Client: The target is a peptidyl-prolyl cis-trans isomerase from Rhodothermales.

Target sequence: MRKSLFLLPLLLLFAACDATDSDVASANSTVTVNYTGTLEDGTVFDQAQGATFNLAQTIPGFRDGVAGMRIGEQRTFVVPPEQGYGAQGVPGTIPPNATLTFEVELVDVL

Starting binder: QNPMLEFRNFMKEVMEIIEEAVEKGEFTEEVLEEAIELLEKHGFPDFSEEQFKKVIEKMKEKAEKKLEEKKQ

Structure prediction before any mutation:
Amino acid sequence: MRKSLFLLPLLLLFAACDATDSDVASANSTVTVNYTGTLEDGTVFDQAQGATFNLAQTIPGFRDGVAGMRIGEQRTFVVPPEQGYGAQGVPGTIPPNATLTFEVELVDVL
Amino acid sequence: QNPMLEFRNFMKEVMEIIEEAVEKGEFTEEVLEEAIELLEKHGFPDFSEEQFKKVIEKMKEKAEKKLEEKKQ
Repeated sequence: MRKSLFLLPLLLLFAACDATDSDVASANSTVTVNYTGTLEDGTVFDQAQGATFNLAQTIPGFRDGVAGMRIGEQRTFVVPPEQGYGAQGVPGTIPPNATLTFEVELVDVL
Repeated sequence: QNPMLEFRNFMKEVMEIIEEAVEKGEFTEEVLEEAIELLEKHGFPDFSEEQFKKVIEKMKEKAEKKLEEKKQ
């Protein structure tokens, strides 16, 4: 009786997960994204299509929110001011102590 | 300062340099040196010249594919 056939599908699942680490963003990846950033009142303070970032050069909340995304994944996350632009904000754009919401689609990992 | 905007604008400048060089058929070591000097001028911590060169190579590949698609 050849009942060990059920073990082969499980091994293939693990192998597939390990084969595409270039498709997963890490905290220091350079990525291309589509994104929209909104204030608590719904005001869009920033958006771009096909923007390129190195995540280590972004605000901590954006970096941490994008890390672990796969190419094609869409994620929405909230950035408190201490992981964003803090008490200073960005004059004319982001008020002091703003909580931000980002909606991000990972387009590519370079 | 706005670190996301500064880095995004830097990468936009780099992409423009690369795309122009590819379109002219003039992607040389001088183009790479220009991009690296721009990186040094901005001074982004935790973004090394080695990481940047890998990004430039990928940007060049994308620009070449884009140019070939226009030639259909």

Consultant: All structures and outcomes here are computed predictions, not laboratory measurements.

Client: Is Arg8Lys/Lys58Asp/Lys62Glu in the binder tolerated without loss of predicted affinity?

Consultant: No, predicted affinity falls, and no reliable pose emerges. Originally, Arg8 in helix 1 hydrogen-bonds to target Tyr35 and forms a salt bridge with target Asp46. In helix 3, Lys58 and Lys62 rest against target Leu110, and Lys62 pairs with target Asp108. Lysine may not reproduce arginine's reach, and the new acids may repel Asp108. The starting design remains the parent.

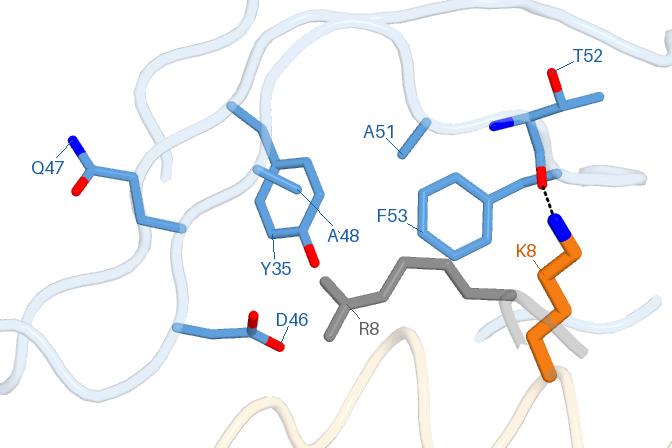
Arg8Lys near target Tyr35, Asp46 and Phe53, with the old side chain gray, the new one orange and target residues blue. In every panel, a dashed line is a polar contact in that particular model; the text counts only contacts that most of the models share.

Client: Any predicted binding benefit from Asn2Asp/Pro3Phe/Asn9Lys?

Consultant: None. It's a large predicted liability, with no trustworthy pose. In the parent, Asn2 hydrogen-bonds to target Tyr85, Pro3 grazes target Gln57 and Tyr85, and Asn9 has no steady partner. Losing proline could disturb the start of helix 1, but no replacement is isolated.

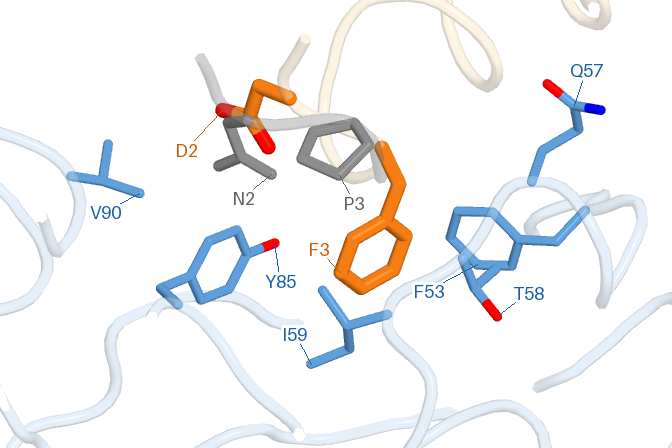
Asn2Asp/Pro3Phe with target Gln57, Thr58 and Tyr85.

Client: Does Gln1Ser/Met15Arg/Glu37Lys give better predicted affinity than the parent has?

Consultant: Yes, better predicted affinity, so this becomes the parent. Met15 in helix 1 has no steady contact, whereas the long, polar Arg15 hydrogen-bonds to target Thr52. Binder Val55 also gains contact with target Leu110. Positions 1 and 37 stay unengaged. The new bond may help, though the credit belongs to the whole set.

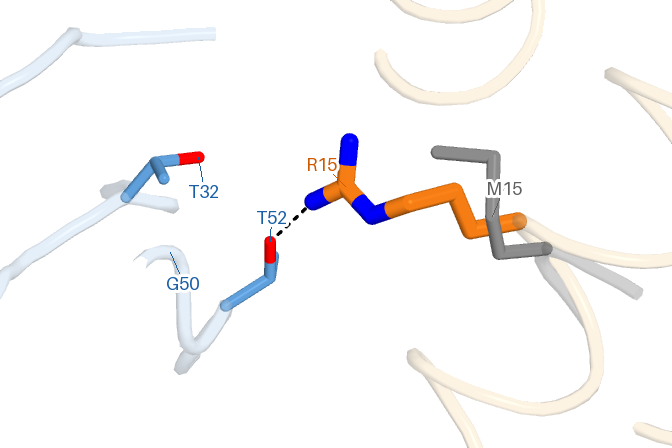
Met15Arg with target Thr32, Gly50 and Thr52.

Client: Is Leu5Phe/Arg8Ile/Phe44Gln tolerated in the predictions?

Consultant: No, much predicted affinity is lost, and the pose is uncertain. Leu5 and Phe44 have little contact to lose, but isoleucine cannot supply Arg8's bonds to target Tyr35 and Asp46, making it the likeliest cause.

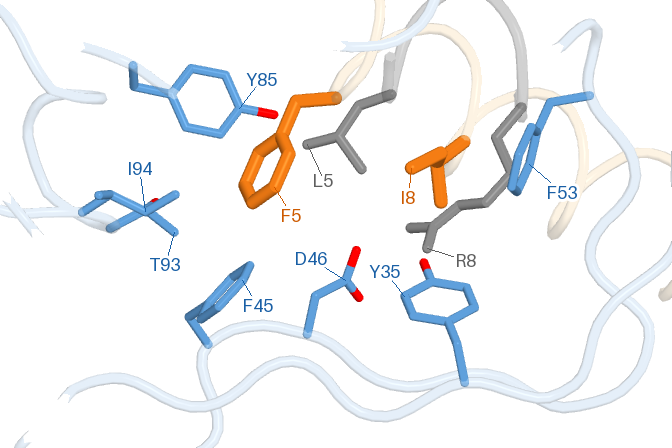
Leu5Phe/Arg8Ile with target Tyr35, Asp46 and Phe53.

Client: Any modelled benefit from Leu5His/Arg8His/Asp46Asn/Val55Gln?

Consultant: None. Modelled binding is far weaker, without a dependable pose. Histidine is shorter than Arg8 and mostly neutral, while glutamine puts a polar group where Val55 meets target Thr30 and Leu110. Either could hurt. The binder's own Asp46, in a loop, only brushes target Gln57 in the parent.

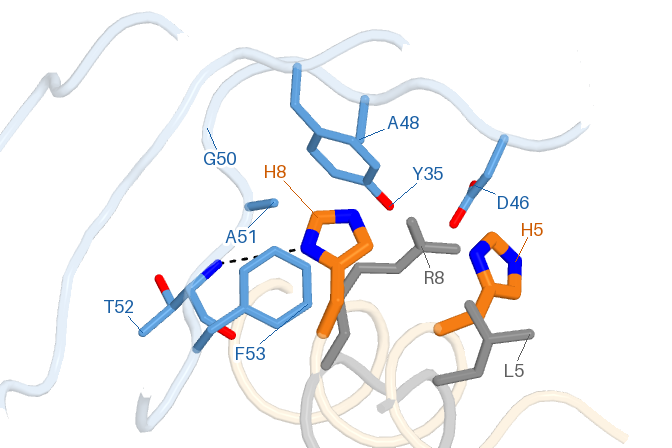
Leu5His/Arg8His with target Tyr35, Asp46 and Phe53.

Client: Does Arg15Met/Pro45Leu/Asp46His/Gln51Leu beat the parent's predicted affinity?

Consultant: No, it is predicted to be far poorer, with no settled placement. Methionine cannot make Arg15's bond to target Thr52. Pro45 hydrogen-bonds through its backbone to target Gln57, and its ring may shape the loop for that contact. Binder Asp46 and Gln51 are peripheral in the parent.

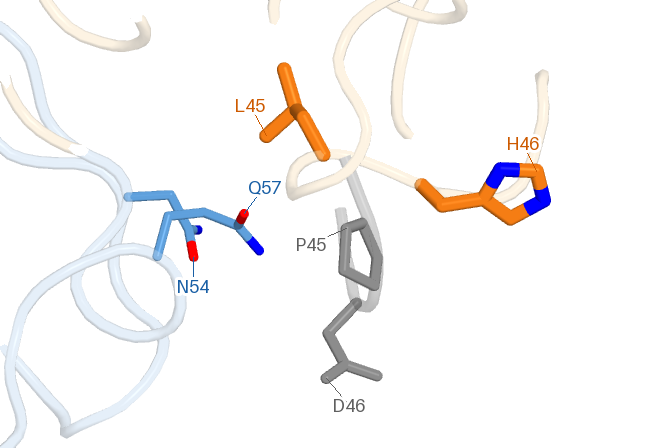
Pro45Leu/Asp46His overlaid on the parent's pose, with target Asn54 and Gln57.

Client: Is predicted affinity preserved with Asn2Asp/Ala35Leu/Glu68Ala/Lys71Gln?

Consultant: Yes, predicted affinity even improves, and all four carry forward. Asp2 hydrogen-bonds and packs against target Tyr85 just as Asn2 does, and the other positions have no steady contact before or after. Contacts don't explain this gain. It does suggest that Asn2Asp was not the sole problem alongside Pro3Phe/Asn9Lys.

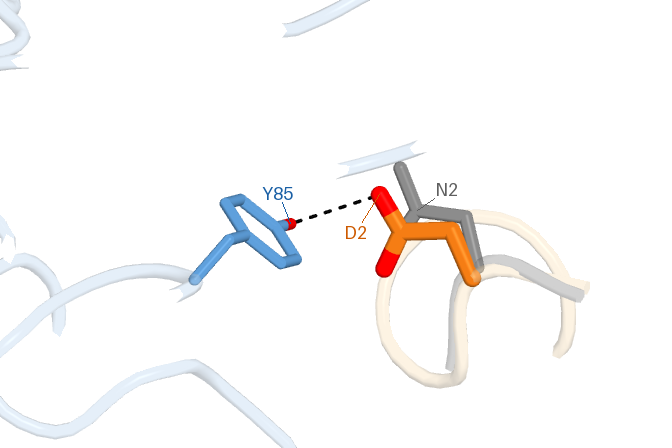
Asn2Asp beside target Tyr85, with the old binder overlaid on the new pose.

Client: Does Phe44Gln/Asp46Leu/Gln51Glu bring any predicted benefit?

Consultant: None. It's a major predicted setback. Binder Leu46 now leans on target Gln57, which Gln44 still grazes, and Phe7 gains target Thr52. However, Pro45 loses its backbone bond to target Gln57, Phe47 leaves target Asn54, and position 51 loses its faint contacts. The loop's original arrangement seems worth more than the added packing.

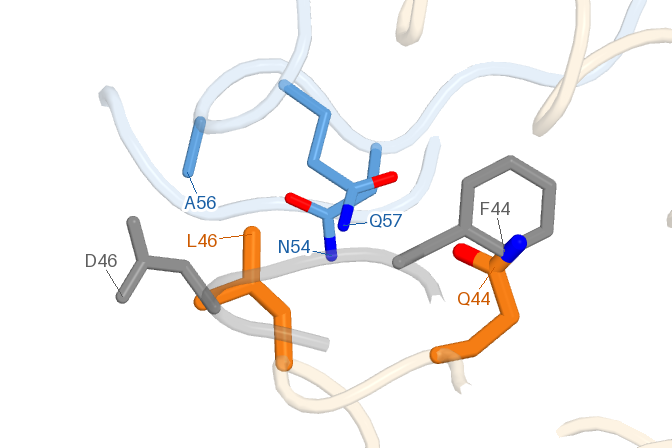
Phe44Gln/Asp46Leu with target Asn54, Ala56 and Gln57.

Client: Does Asn9Asp/Gly43Lys/Lys66Arg improve on the parent's computed affinity?

Consultant: Yes, computed affinity is better, making this the new parent. None of these positions steadily touches the target, before or after. Binder Lys62 adds packing against its salt-bridge partner, target Asp108, but any link to the replacements is presumably indirect.

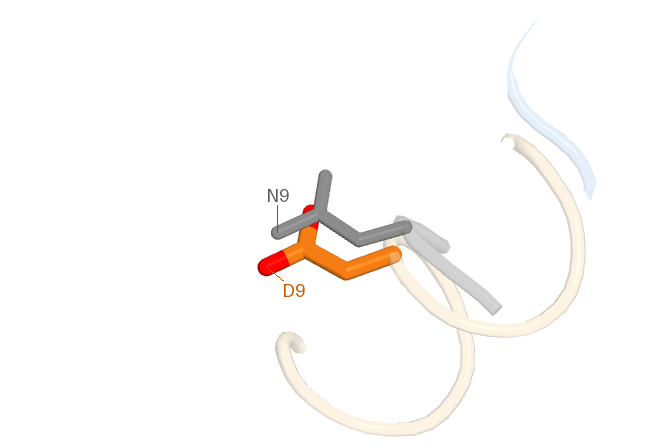
Asn9Asp, with no target residue close enough to draw.

Client: Can the binder take Asp2Leu/Arg8Tyr/Arg15Ser without losing predicted affinity?

Consultant: No, predicted affinity drops sharply. Tyr8 keeps the packing on target Ala51 and Phe53 but loses the bonds to target Tyr35 and Asp46. Leu2 touches target Tyr85 and Val90 without the Tyr85 hydrogen bond. Ser15 gives up little, since Arg15 in this parent only skims target Gly50. Packing apparently cannot substitute for the polar bonds.

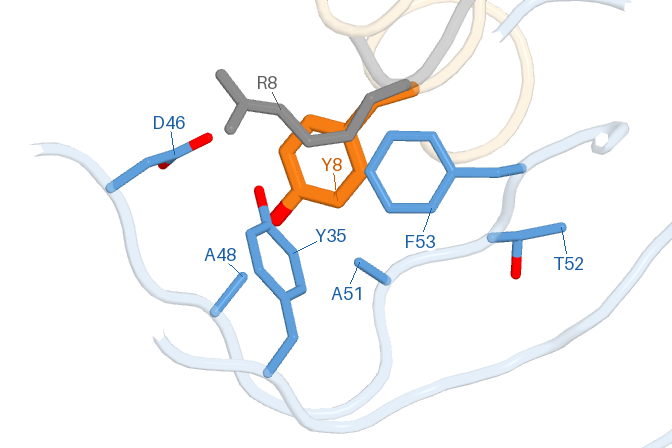
Arg8Tyr with target Tyr35, Asp46, Ala51 and Phe53.

Client: Any expected binding benefit from Asp2Ala/Leu5Glu/Arg8Met/Phe47Met?

Consultant: None. Expected binding is much weaker, and the pose is unresolved. Alanine and methionine lack the polar groups of Asp2 and Arg8. Glu5 puts an acid near target Asp46, and Met47 removes the ring resting on target Asn54. Any of these could contribute.

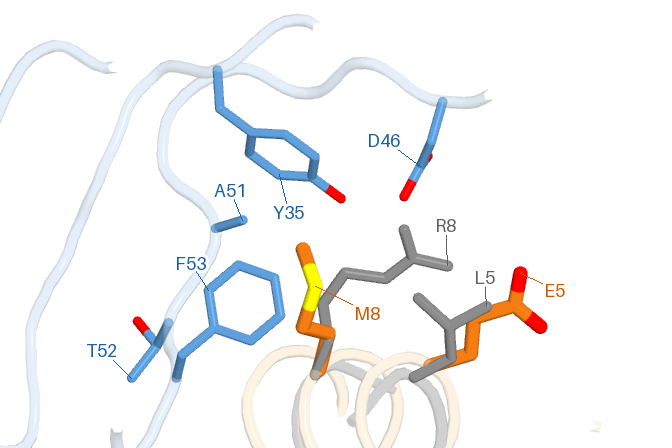
Leu5Glu/Arg8Met overlaid on the parent's pose, with target Tyr35, Asp46 and Phe53.

Client: Does Leu5Val/Arg8Tyr/Phe47Thr/Lys62Arg give higher predicted affinity than the parent?

Consultant: No, far lower predicted affinity, with no credible pose. Arg62 retains the charge suited to target Asp108, and Leu5 only grazes target Asp46. Suspicion falls more on losing Arg8's salt bridge and Phe47's broad contact with target Asn54.

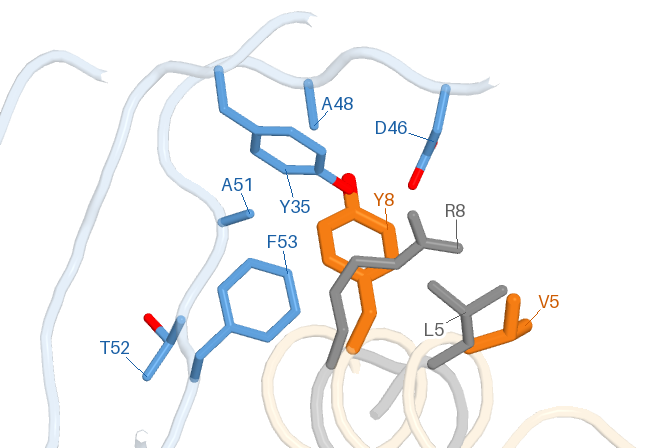
Leu5Val/Arg8Tyr overlaid on the parent's pose, with target Tyr35, Asp46 and Phe53.

Client: Is Phe7Tyr/Pro45Lys/Val55Phe predicted to be tolerated?

Consultant: No, the predicted loss is large, and the binder has no clear placement. Phe7 in helix 1 nestles against target Phe53, Asn54 and Gln57, where an added hydroxyl may not fit. Lys45 could loosen the loop, and Phe55 could crowd target Thr30 and Leu110.

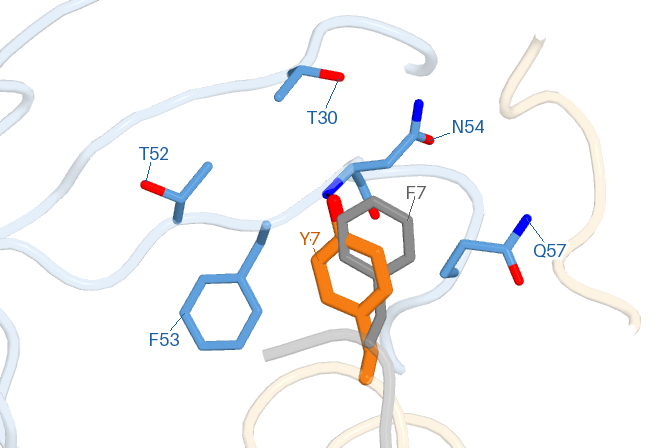
Phe7Tyr with target Phe53, Asn54 and Gln57.

Client: Is there a computed benefit from Phe7Tyr/Arg8Tyr/Val55Tyr?

Consultant: None. Computed binding suffers badly, with no reliable pose. Pro45 is retained, but Arg8's charge is gone and both Phe7 and Val55 are enlarged. With several contact sites changed together, their effects can't be separated.

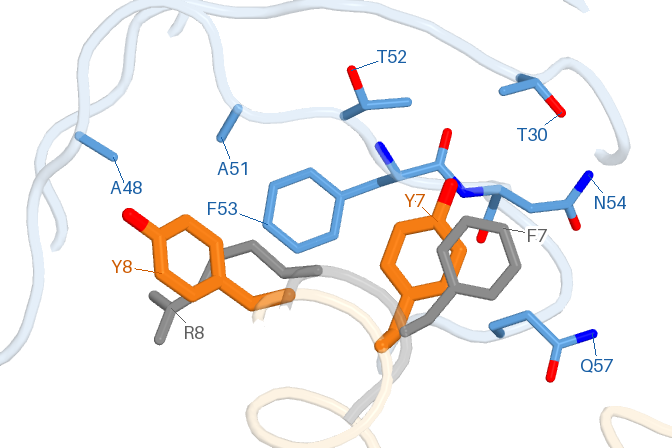
Phe7Tyr/Arg8Tyr overlaid on the parent's pose, with target Ala51, Phe53 and Gln57.

Client: Does Met4Ile/Phe7Tyr/Val55Ser raise predicted affinity above the parent's?

Consultant: No, predicted affinity is much poorer, and the pose is doubtful. Met4 in helix 1 sits among target Phe53, Thr58, Ile59 and Phe62, with a backbone hydrogen bond to target Gln57. Branched isoleucine may fit that pocket less well. Serine also removes Val55's nonpolar surface, so Phe7Tyr again can't be judged alone.

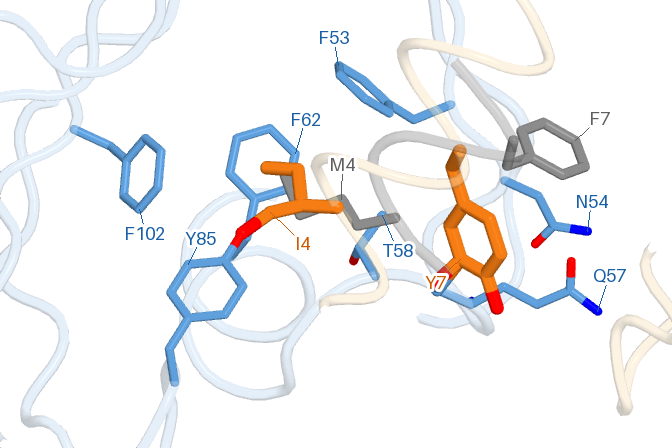
Met4Ile/Phe7Tyr with target Phe53, Gln57, Thr58 and Phe62.

Client: Does modelled affinity survive Met4Ser/Asp46Gly/Phe47Ile?

Consultant: No, modelled affinity falls steeply. Little Ser4 touches only target Gln57 and Thr58, losing Phe53, Ile59 and Phe62. Binder Phe7 also leaves target Gln57, and Met59 leaves target Leu110. Ile47 still meets target Asn54, and Gly46 stays marginal. Binder Lys58 gains bonds to target Asp108 and Val109's backbone, but these apparently don't offset the emptied pocket.

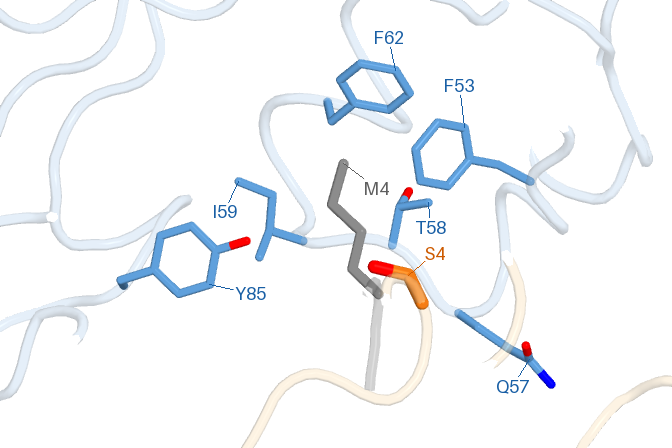
Met4Ser with target Phe53, Thr58, Ile59 and Phe62.

Client: Any predicted advantage from Asp2Thr/Met4Gln/Lys58Ala?

Consultant: None. It's a heavy predicted penalty. Gln4 touches target Phe53 and Thr58 and hydrogen-bonds to Ile59's backbone, but loses Phe62 and the Gln57 bond. Thr2 touches target Tyr85 and Val90 without hydrogen bonding. Ala58 keeps target Leu110, and Arg15 gains a bond to target Thr32. Glutamine approximates methionine's length, so its polarity may be a poor match for the pocket.

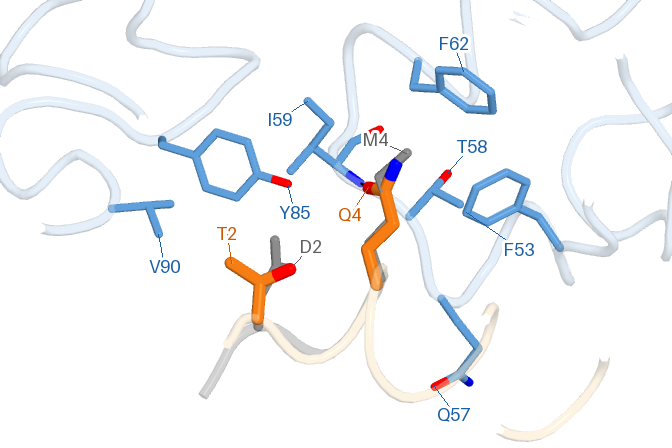
Asp2Thr/Met4Gln with target Phe53, Ile59, Phe62 and Tyr85.

Client: Does Met4Phe/Arg8Gln/Val55Ala surpass the parent in expected affinity?

Consultant: No, expected affinity is far worse, with no convincing pose. Phenylalanine is nonpolar but may be too rigid for Met4's pocket. Glutamine cannot form Arg8's salt bridge with target Asp46, and alanine offers target Thr30 and Leu110 less surface than valine.

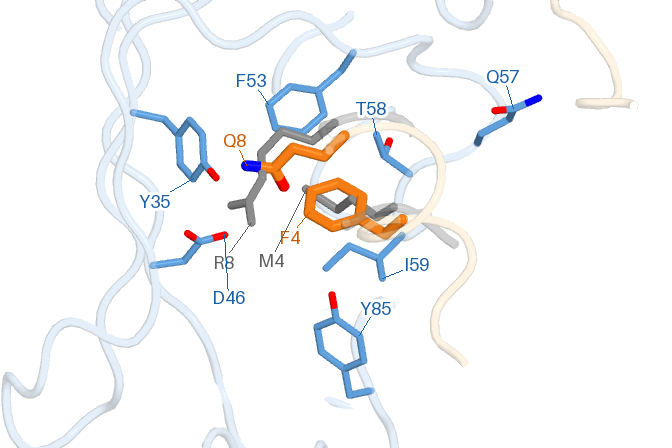
Met4Phe/Arg8Gln with target Tyr35, Asp46, Phe53 and Ile59.

Client: Is Met4Ser/Leu5Tyr/Pro45Gly tolerated without a predicted loss?

Consultant: No, predicted affinity drops greatly, and no pose is dependable. Serine is again probably too small for the pocket, glycine may slacken the loop that bonds to target Gln57, and tyrosine adds bulk near target Asp46.

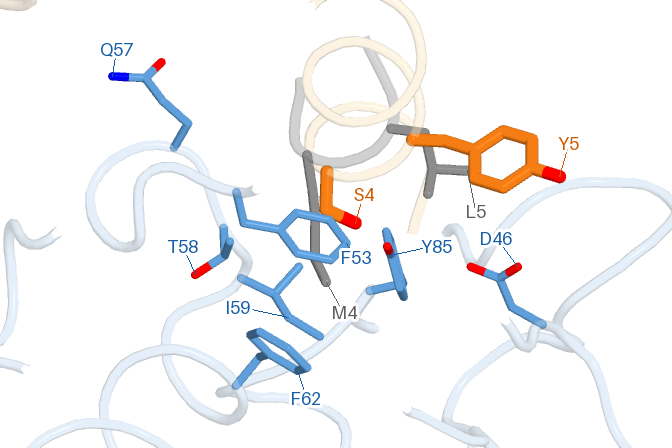
Met4Ser/Leu5Tyr overlaid on the parent's pose, with target Asp46, Phe53 and Ile59.

Client: Which design comes out best?

Consultant: The parent combining Gln1Ser/Met15Arg/Glu37Lys, Asn2Asp/Ala35Leu/Glu68Ala/Lys71Gln and Asn9Asp/Gly43Lys/Lys66Arg. Its interface is confidently modelled, and it is predicted to bind far better than the starting design.

Final binder: SDPMLEFRDFMKEVREIIEEAVEKGEFTEEVLEELIKLLEKHKFPDFSEEQFKKVIEKMKEKAEKRLAEKQQ

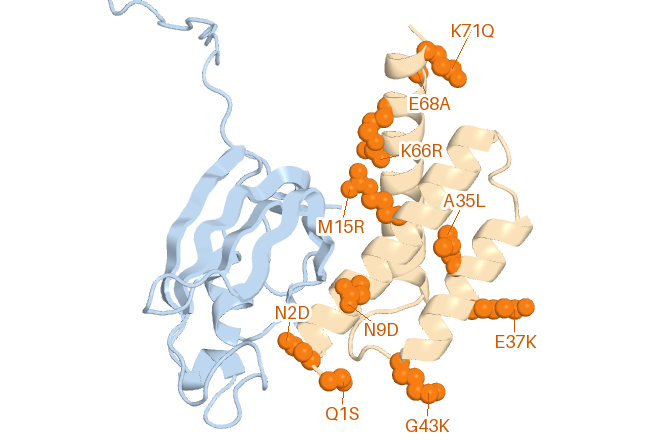
The final complex, with the target pale blue, the binder pale orange and side chains differing from the start as orange spheres.

Client: What does this target want from a binder?

Consultant: The predictions favor a flexible, nonpolar methionine at binder position 4, filling the pocket of target Phe53, Thr58, Ile59 and Phe62, and arginine at 8, bridging target Tyr35 and Asp46. Around these, they favor a hydrogen-bonding aspartate at 2 for target Tyr85, phenylalanine at 7 against target Phe53, Asn54 and Gln57, and Met11 on target Thr52.

In the loop, they favor Pro45 and Phe47, meeting target Gln57 and Asn54. In helix 3, compact Val55, Lys58 and Met59 cover target Leu110, while Lys62 supplies a positive charge for target Asp108.

The predictions argue against shrinking, branching, enlarging or adding polarity to Met4, replacing Arg8, remodelling the loop, or placing acids near target Asp108. Every candidate changes several residues, so these preferences are inferences. The predicted gains all come from sets that preserve the central contacts and mostly alter positions outside the interface.